The target is precorrin-4 methylase from Salinibacter, possibly just one domain of it: MGLIAGAKAPAQAQDASASFANIIVDREGPVFTICPIYALPDTAVASATELRYELTIEQVGISTARSRQSGSFVPEPGRTDTLSTVRIGGPADRLHIHLLVRRGDQIVEEVEEIVQDEDLSMPE

The starting binder is an antibody Fv: VH: QVQLQQPGTDLVKPGASVKLSCKASGYTFMSVRMHWVKQRPGQGLEWIGNIFTFLESTNQNEKFKNKATLTVDKSSSTAYMHLSSLTSEDSAVYYCAIQHNFLRYWGQGTTLTVSS VL: DIVMTQSQKFMSTSVGDRVSVTCKASQNVGKYLAWYQQKPGQSPKALIYSASKRYSGVPDRFTGSGSGTDFTLTISDVQSEDLTEYFCEQYYSTTYTFGGGTKLEIK

The two are predicted to dock like this:
Amino acid sequence: MGLIAGAKAPAQAQDASASFANIIVDREGPVFTICPIYALPDTAVASATELRYELTIEQVGISTARSRQSGSFVPEPGRTDTLSTVRIGGPADRLHIHLLVRRGDQIVEEVEEIVQDEDLSMPE
Amino acid sequence: QVQLQQPGTDLVKPGASVKLSCKASGYTFMSVRMHWVKQRPGQGLEWIGNIFTFLESTNQNEKFKNKATLTVDKSSSTAYMHLSSLTSEDSAVYYCAIQHNFLRYWGQGTTLTVSS
Amino acid sequence: DIVMTQSQKFMSTSVGDRVSVTCKASQNVGKYLAWYQQKPGQSPKALIYSASKRYSGVPDRFTGSGSGTDFTLTISDVQSEDLTEYFCEQYYSTTYTFGGGTKLEIK
């Protein structure tokens, strides 16, 4: 089993519910690489609006560990921003990954991924 | 649902190069680690390397460091392996496979024949 | 690189028998061990992952065991279609490695 594919299929231009935030997960041996991303489409209106992300990762195994990081970014149309690249080492039974993107106090995107060694629910 | 399409055969001359392809469908290509595996006739499986499609970062068997180069074309959802300076030792079936920890989804393989 | 050793290249068995295929890793790979079956002219097919968990659709007669460095694939009540080749593989490292394979043959 292994990694959950966290990326979504590209939304069609008329899909009002399209999500720009995603969590890309990769495994390199005993290490998971987690890349929260924000991909603003070419057709978006350019803005200098600062956004803030918060990434929480919970490692579940013999014991539970939690980590959190945050940062700010200004998205631009037609660009994929890699908000962070986080490496989580050591064997774990499950990773629970939570990404929030906010404009001021307003949550504009929220993405959750669960990564398990033994069973992945594959999109499609 | 997940499918990896590889050409069935390829015939090339010694000293030439070849670019083997593996087209993925039924899966989001940007978030996979694609592996390549060699199998000579009557022999075992030999891991060549892999590439993470999003970052295009690679891990490779040292034996193939100067033989194989792994690339991706995200726009066509296709992984490539370039094999250089071909000899009869390169005659084999080459598989691509998608990693889900272990190698879960396999292509049907391309049979490469290097013949004068 | 982590060397995976399947010490027996060939094993003879009969339909209805119990047979065990062994695999040894040159260093601790935890439970990150898979077993593949390959029939002639076909792609490998996953049987066991995480050392002991059956992949979807794999018959109960296939059992994986072990952890760390010593691993075993056991086939109970061997069927004629099981007389083919088996490979172990570690996926602990950034560089994956296969064992050399074990072919099960009719006695």

The site centres on a target strand running from I24 to E28, which leads into a loop at G29 and P30. Nearby strands contribute F32, C35, I37, T80, T82 and V115, and the C-terminal loop, D117 to E124, mixes acidic and hydrophobic side chains. At the start, CDR-H2 covers I24, C35 and I37, CDR-H1 and CDR-H3 meet the charged stretch from D26 to E28, and the light chain reaches E28, P30 and E118.

Binder residues carry H: or L: for the heavy or light chain, and target residues have no prefix. Numbering is sequential along each chain and follows no antibody scheme. All structures and effects on binding described here come from computation, not measurement. Each variant is compared with the working design, the best one so far.

## Variant 1: H:R33S

In CDR-H1, H:R33 forms salt bridges with D26 and E28 and lies against the E28 side chain. Replacing it with serine is predicted to diminish binding severely, and the starting design stays.

The variant cannot be placed on the target with confidence, so there are no new contacts to interpret. Serine has neither the charge nor the reach to bridge these carboxylates, which suggests that the arginine helps anchor the whole Fv.

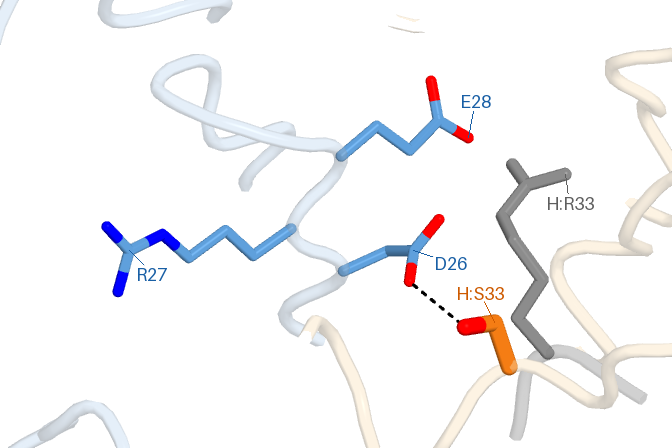
H:R33S beside D26, R27 and E28, with the old side chain in gray, the new one in orange and target residues in blue. These views use one predicted model apiece and draw its polar contacts as dashes; some don't hold up in repeat predictions, and the text doesn't count them.

## Variant 2: H:N101D

H:N101, in CDR-H3, rests against R27 and hydrogen-bonds to it. With aspartate here, the modelled interface is about as good as before, and the change is not kept.

H:D101 only grazes R27 and L120. An acid next to an arginine might be expected to form a salt bridge, but none appears. Since the hydrogen bond goes at no evident cost, it was probably contributing little.

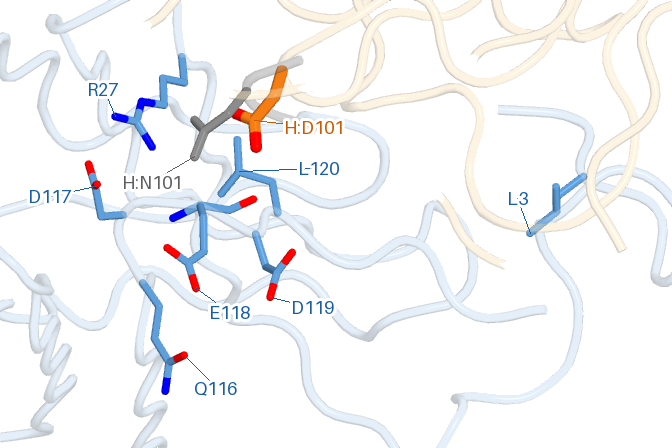
H:N101D with R27, L3 and the stretch from Q116 to L120.

## Variant 3: H:S31M + H:F54I

H:S31 in CDR-H1 touches I24, while H:F54 in CDR-H2 covers I24, C35 and I37. Together the changes have no clear predicted effect, and neither is carried forward.

H:M31 still meets I24, but H:I54 retains only I37. The pose shifts, bringing H:M30 against T80 and taking H:N101 away from R27. Gains and losses may cancel, though the contributions of the two changes cannot be separated.

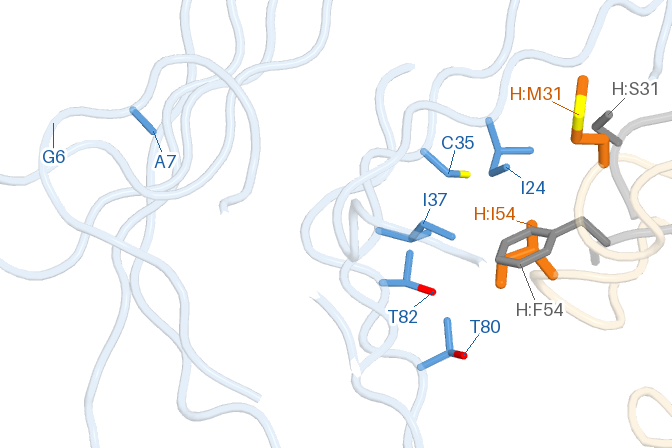
H:S31M and H:F54I among target residues including I24, C35, I37, T80 and T82.

## Variant 4: L:K53R + L:Y91D

L:K53 in CDR-L2 lies along E118 and forms a salt bridge with it. L:Y91 in CDR-L3 just brushes G29. The pair is predicted to boost binding greatly, and this becomes the working design.

L:D91 forms a salt bridge with R27 and a main-chain hydrogen bond with G29. L:R53 rests against D117 and E118, without the former salt bridge. As the pose shifts, H:F102 comes against R27 and H:N101 adds a backbone hydrogen bond to it. Less favorably, H:R104 brings its positive charge near R27 and H:H100 leaves L120. Giving R27 an acidic partner is a plausible source of the gain, but this variant alone cannot assign the credit.

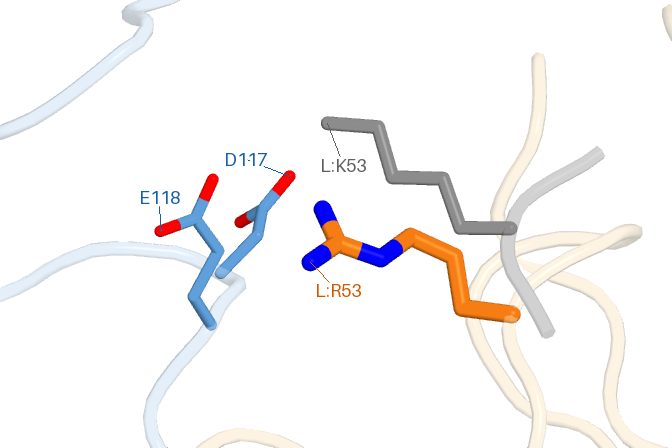
L:K53R next to D117 and E118.

## Variant 5: H:N101L

In the working design, H:N101 hydrogen-bonds to R27, in part through the backbone. Leucine is predicted to stabilize the complex, so it joins the working design.

H:L101 keeps the backbone hydrogen bond and now nestles against V25, D26, F32 and V115. Nearby, H:L103 gains contact with L120, and H:R104 no longer crowds R27. Although this position neighbors an arginine, the surface within its reach is largely hydrophobic. That would explain why leucine helps where aspartate made no difference.

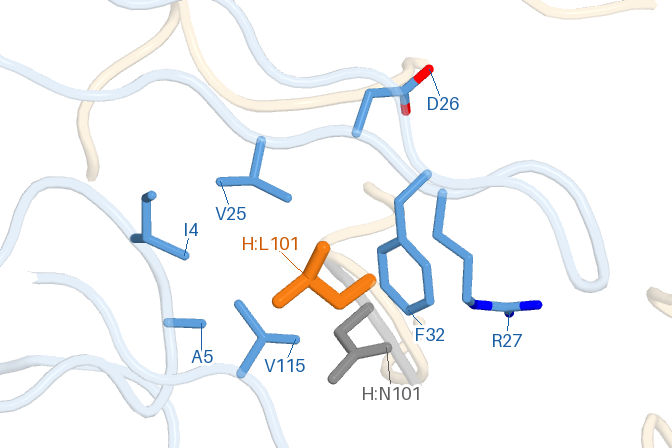
H:N101L with target residues including V25, D26, R27, F32 and V115.

## Variant 6: H:F102W + L:Y49L

H:F102 in CDR-H3 contacts R27, F32, D117 and L120. The framework residue L:Y49 lies against D117 and L120 and hydrogen-bonds to the D117 backbone. Predicted binding is essentially unchanged, and the working design stays.

H:W102 keeps R27, F32 and D117, exchanging L120 for V115 and Q116. L:L49 loses the hydrogen bond and makes only glancing contact, and H:R104 again approaches R27. The larger ring may compensate for the lost tyrosine, or both changes may simply be tolerated.

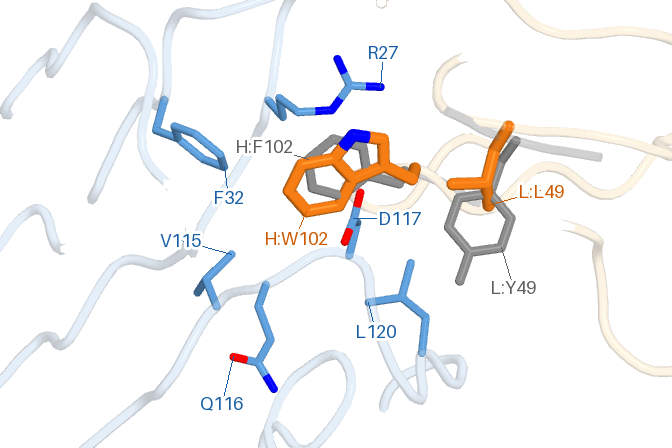
H:F102W and L:Y49L with R27, F32, V115, Q116, D117 and L120.

## Variant 7: H:F102L

Here H:F102, with its contacts to R27, F32, D117 and L120, is changed alone. The modelled interface deteriorates, and phenylalanine is retained.

H:L102 reaches only R27 and L120. Its neighbor H:L101 picks up L120 but loses D26, F32 and the backbone hydrogen bond to R27, while L:K31 ends up near the like charge of R27. A broad aromatic face probably fills this space and supports the loop better than leucine does, consistent with tryptophan being tolerated in variant 6.

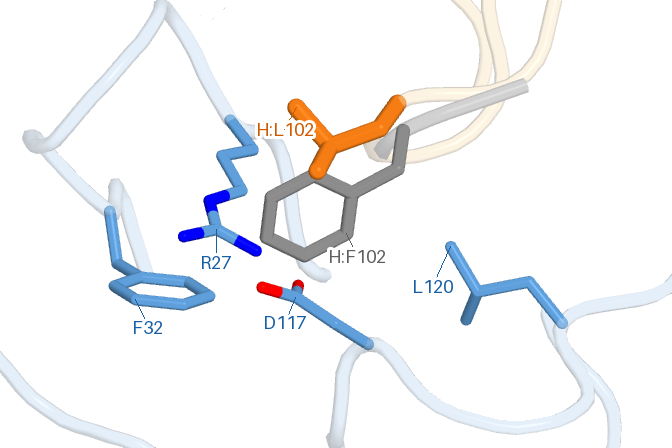
H:F102L with R27, F32, D117 and L120.

## Variant 8: H:L55P + L:R53K

H:L55 in CDR-H2 touches C35, and L:R53 forms a salt bridge with D117 in the current model. The predicted effect of the pair is neutral, so neither change is adopted.

Proline still meets C35, and lysine still pairs with D117. H:F54 gives up I24, C35 and T82 and gains T80, while H:M30 reaches I24 and H:V32 reaches P123. The heavy-chain loops seem to redistribute their hydrophobic contacts without net benefit.

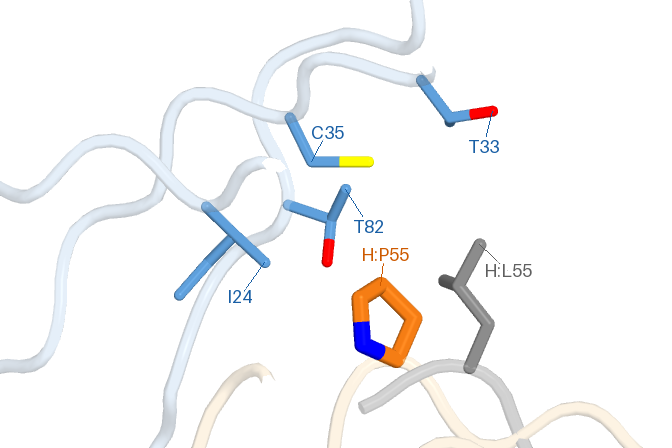
H:L55P with I24, T33, C35 and T82.

## Variant 9: H:Y27K

H:Y27 in CDR-H1 sits against M122 and P123, near the target's C terminus. Lysine is predicted neither to stabilize nor to destabilize the complex appreciably, and tyrosine stays.

H:K27 comes only fleetingly near E124, with no salt bridge, while H:T28 gains contact with that residue. The tyrosine's contacts with the end of the chain appear to be dispensable or easily replaced.

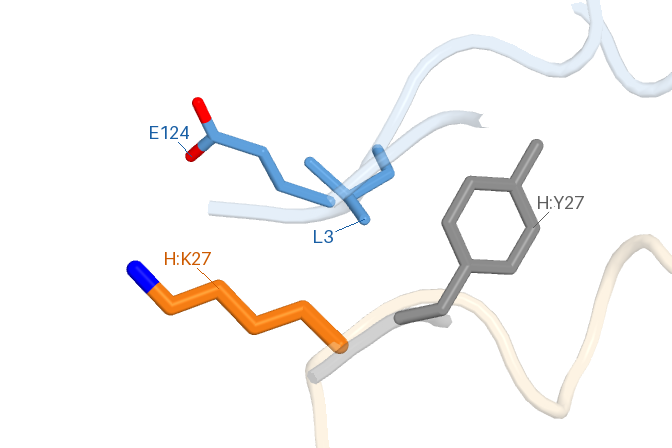
H:Y27K near L3 and E124, with the old binder superimposed on the new pose.

## Variant 10: H:F54S

H:F54 spans I24, C35, I37 and T82 in the working design. The predicted effect of serine is strongly negative, and the change is dropped.

H:S54 keeps only a marginal contact with I24, and elsewhere H:V2 loses M122. A small polar side chain presumably leaves this hydrophobic patch uncovered. Isoleucine, tolerated as part of variant 3, at least kept nonpolar bulk against it.

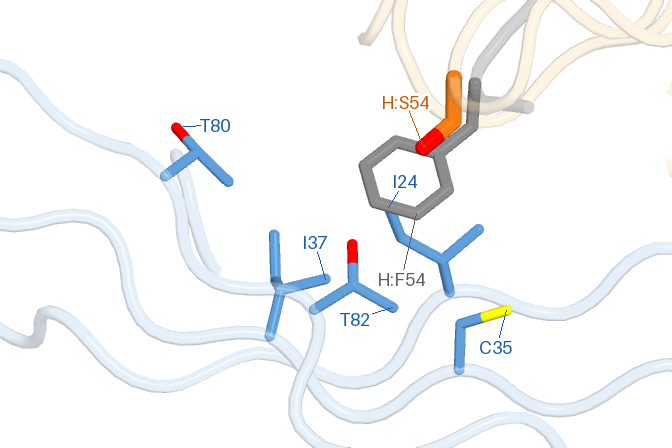
H:F54S with I24, C35, I37, T80 and T82.

## Variant 11: L:K31S + L:D91Y

L:K31 in CDR-L1 forms a salt bridge with D117. L:D91, here returned to its original tyrosine, pairs with R27 and makes a main-chain hydrogen bond with G29. This variant is predicted to destabilize the complex substantially, and the working design stands.

L:S31 has no stable target contact. L:Y91 preserves the bond to G29 but cannot replace the salt bridge. The pose shifts, and H:L101 loses its backbone hydrogen bond to R27. The result fits an important role for L:D91, although the loss of the lysine could also contribute.

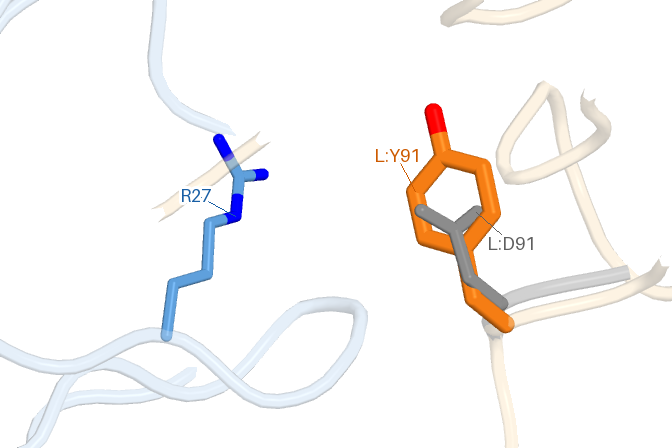
L:D91Y beside R27.

## Variant 12: L:R53K

L:R53, paired with D117, now reverts to lysine on its own. The modelled interface neither improves nor deteriorates noticeably, and arginine remains.

Lysine makes the same salt bridge. The pose moves, with H:V2 leaving M122, H:L103 leaving L120 and H:R104 approaching R27. Either basic residue seems to suit this acidic loop, which points to L:Y91D as the likely main contributor in variant 4.

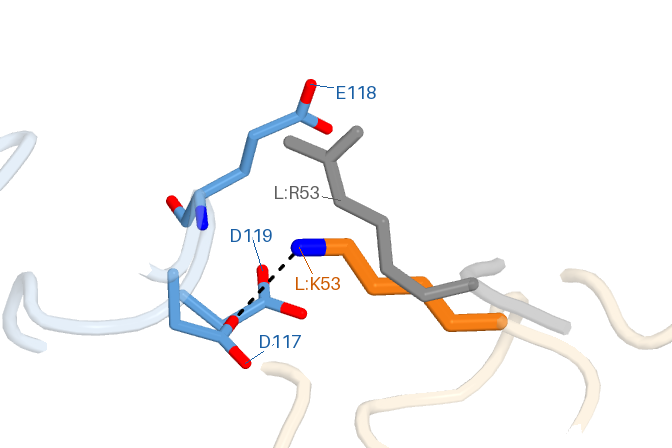
L:R53K with D117, E118 and D119.

## Variant 13: H:F54L

This change returns to H:F54 and its contacts with I24, C35, I37 and T82. Leucine is predicted to boost binding and is carried into the working design.

H:L54 retains I24, C35 and I37, and H:M30 gains T80. The T82 contact goes, as do the contact of H:F102 with L120 and the salt bridge from L:R53 to D117, so the contacts alone do not explain the gain. Taken with serine and isoleucine, the result suggests that the patch needs hydrophobic bulk but not a ring, and that leucine's shape may fit it best.

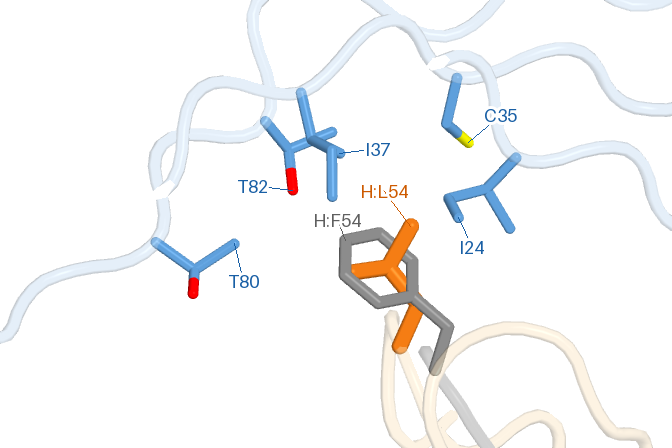
H:F54L with I24, C35, I37, T80 and T82.

## Variant 14: H:F52K

H:F52 in CDR-H2 lies across I24 and D26. With lysine the predicted effect is negative, so phenylalanine stays.

H:K52 touches D26 without forming a salt bridge and loses I24. H:L101 gains contact with R27, evidently not enough to compensate. Covering I24 probably matters more than adding positive charge beside D26, which already has H:R33 as a partner.

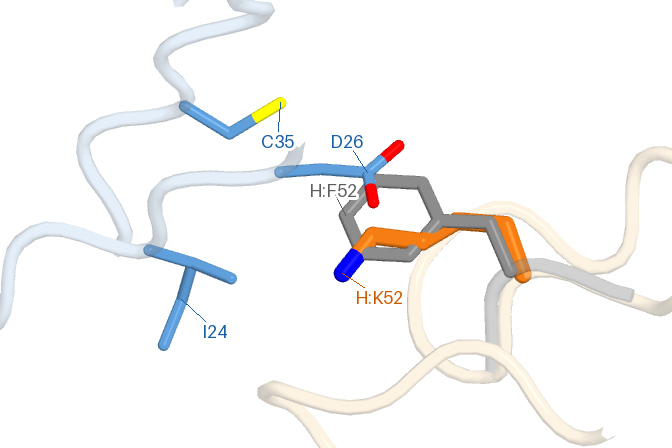
H:F52K with I24, D26 and C35.

## The resulting design

The best design overall is variant 13: VH: QVQLQQPGTDLVKPGASVKLSCKASGYTFMSVRMHWVKQRPGQGLEWIGNIFTLLESTNQNEKFKNKATLTVDKSSSTAYMHLSSLTSEDSAVYYCAIQHLFLRYWGQGTTLTVSS VL: DIVMTQSQKFMSTSVGDRVSVTCKASQNVGKYLAWYQQKPGQSPKALIYSASRRYSGVPDRFTGSGSGTDFTLTISDVQSEDLTEYFCEQDYSTTYTFGGGTKLEIK

It differs from the start by H:F54L + H:N101L + L:K53R + L:Y91D. It is predicted to bind far better than the starting Fv, and its interface is modelled with confidence.

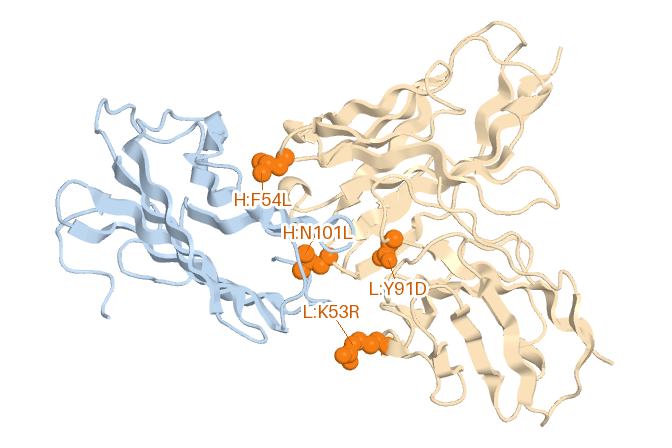
The whole final complex, with the target in pale blue, the binder in pale orange and side chains that differ from the start as orange spheres.

## What this target wants

The predictions favor complementary charges along D26, R27 and E28: arginine at H:33 for the acids, and aspartate at L:91 for R27. The evidence for the arginine is direct, while that for the aspartate comes from combined changes and a reversion at L:53.

Around these salt bridges, they favor well-fitted hydrophobic side chains. Leucine at H:54 covers I24, C35 and I37, helped on I24 by phenylalanine at H:52. Leucine at H:101 reaches V25 and F32, and an aromatic ring at H:102 lies against R27. The C-terminal loop looks more forgiving, accepting lysine or arginine at L:53 and tyrosine or lysine at H:27.

The changes to avoid, by these predictions, are serine at H:33 or H:54, leucine in place of the ring at H:102, and the joint loss of the L:K31 and L:D91 charges. Adding a charge simply because an opposite one is nearby is not favored either: at H:27, H:52 and H:101 it produces no salt bridge and no predicted gain.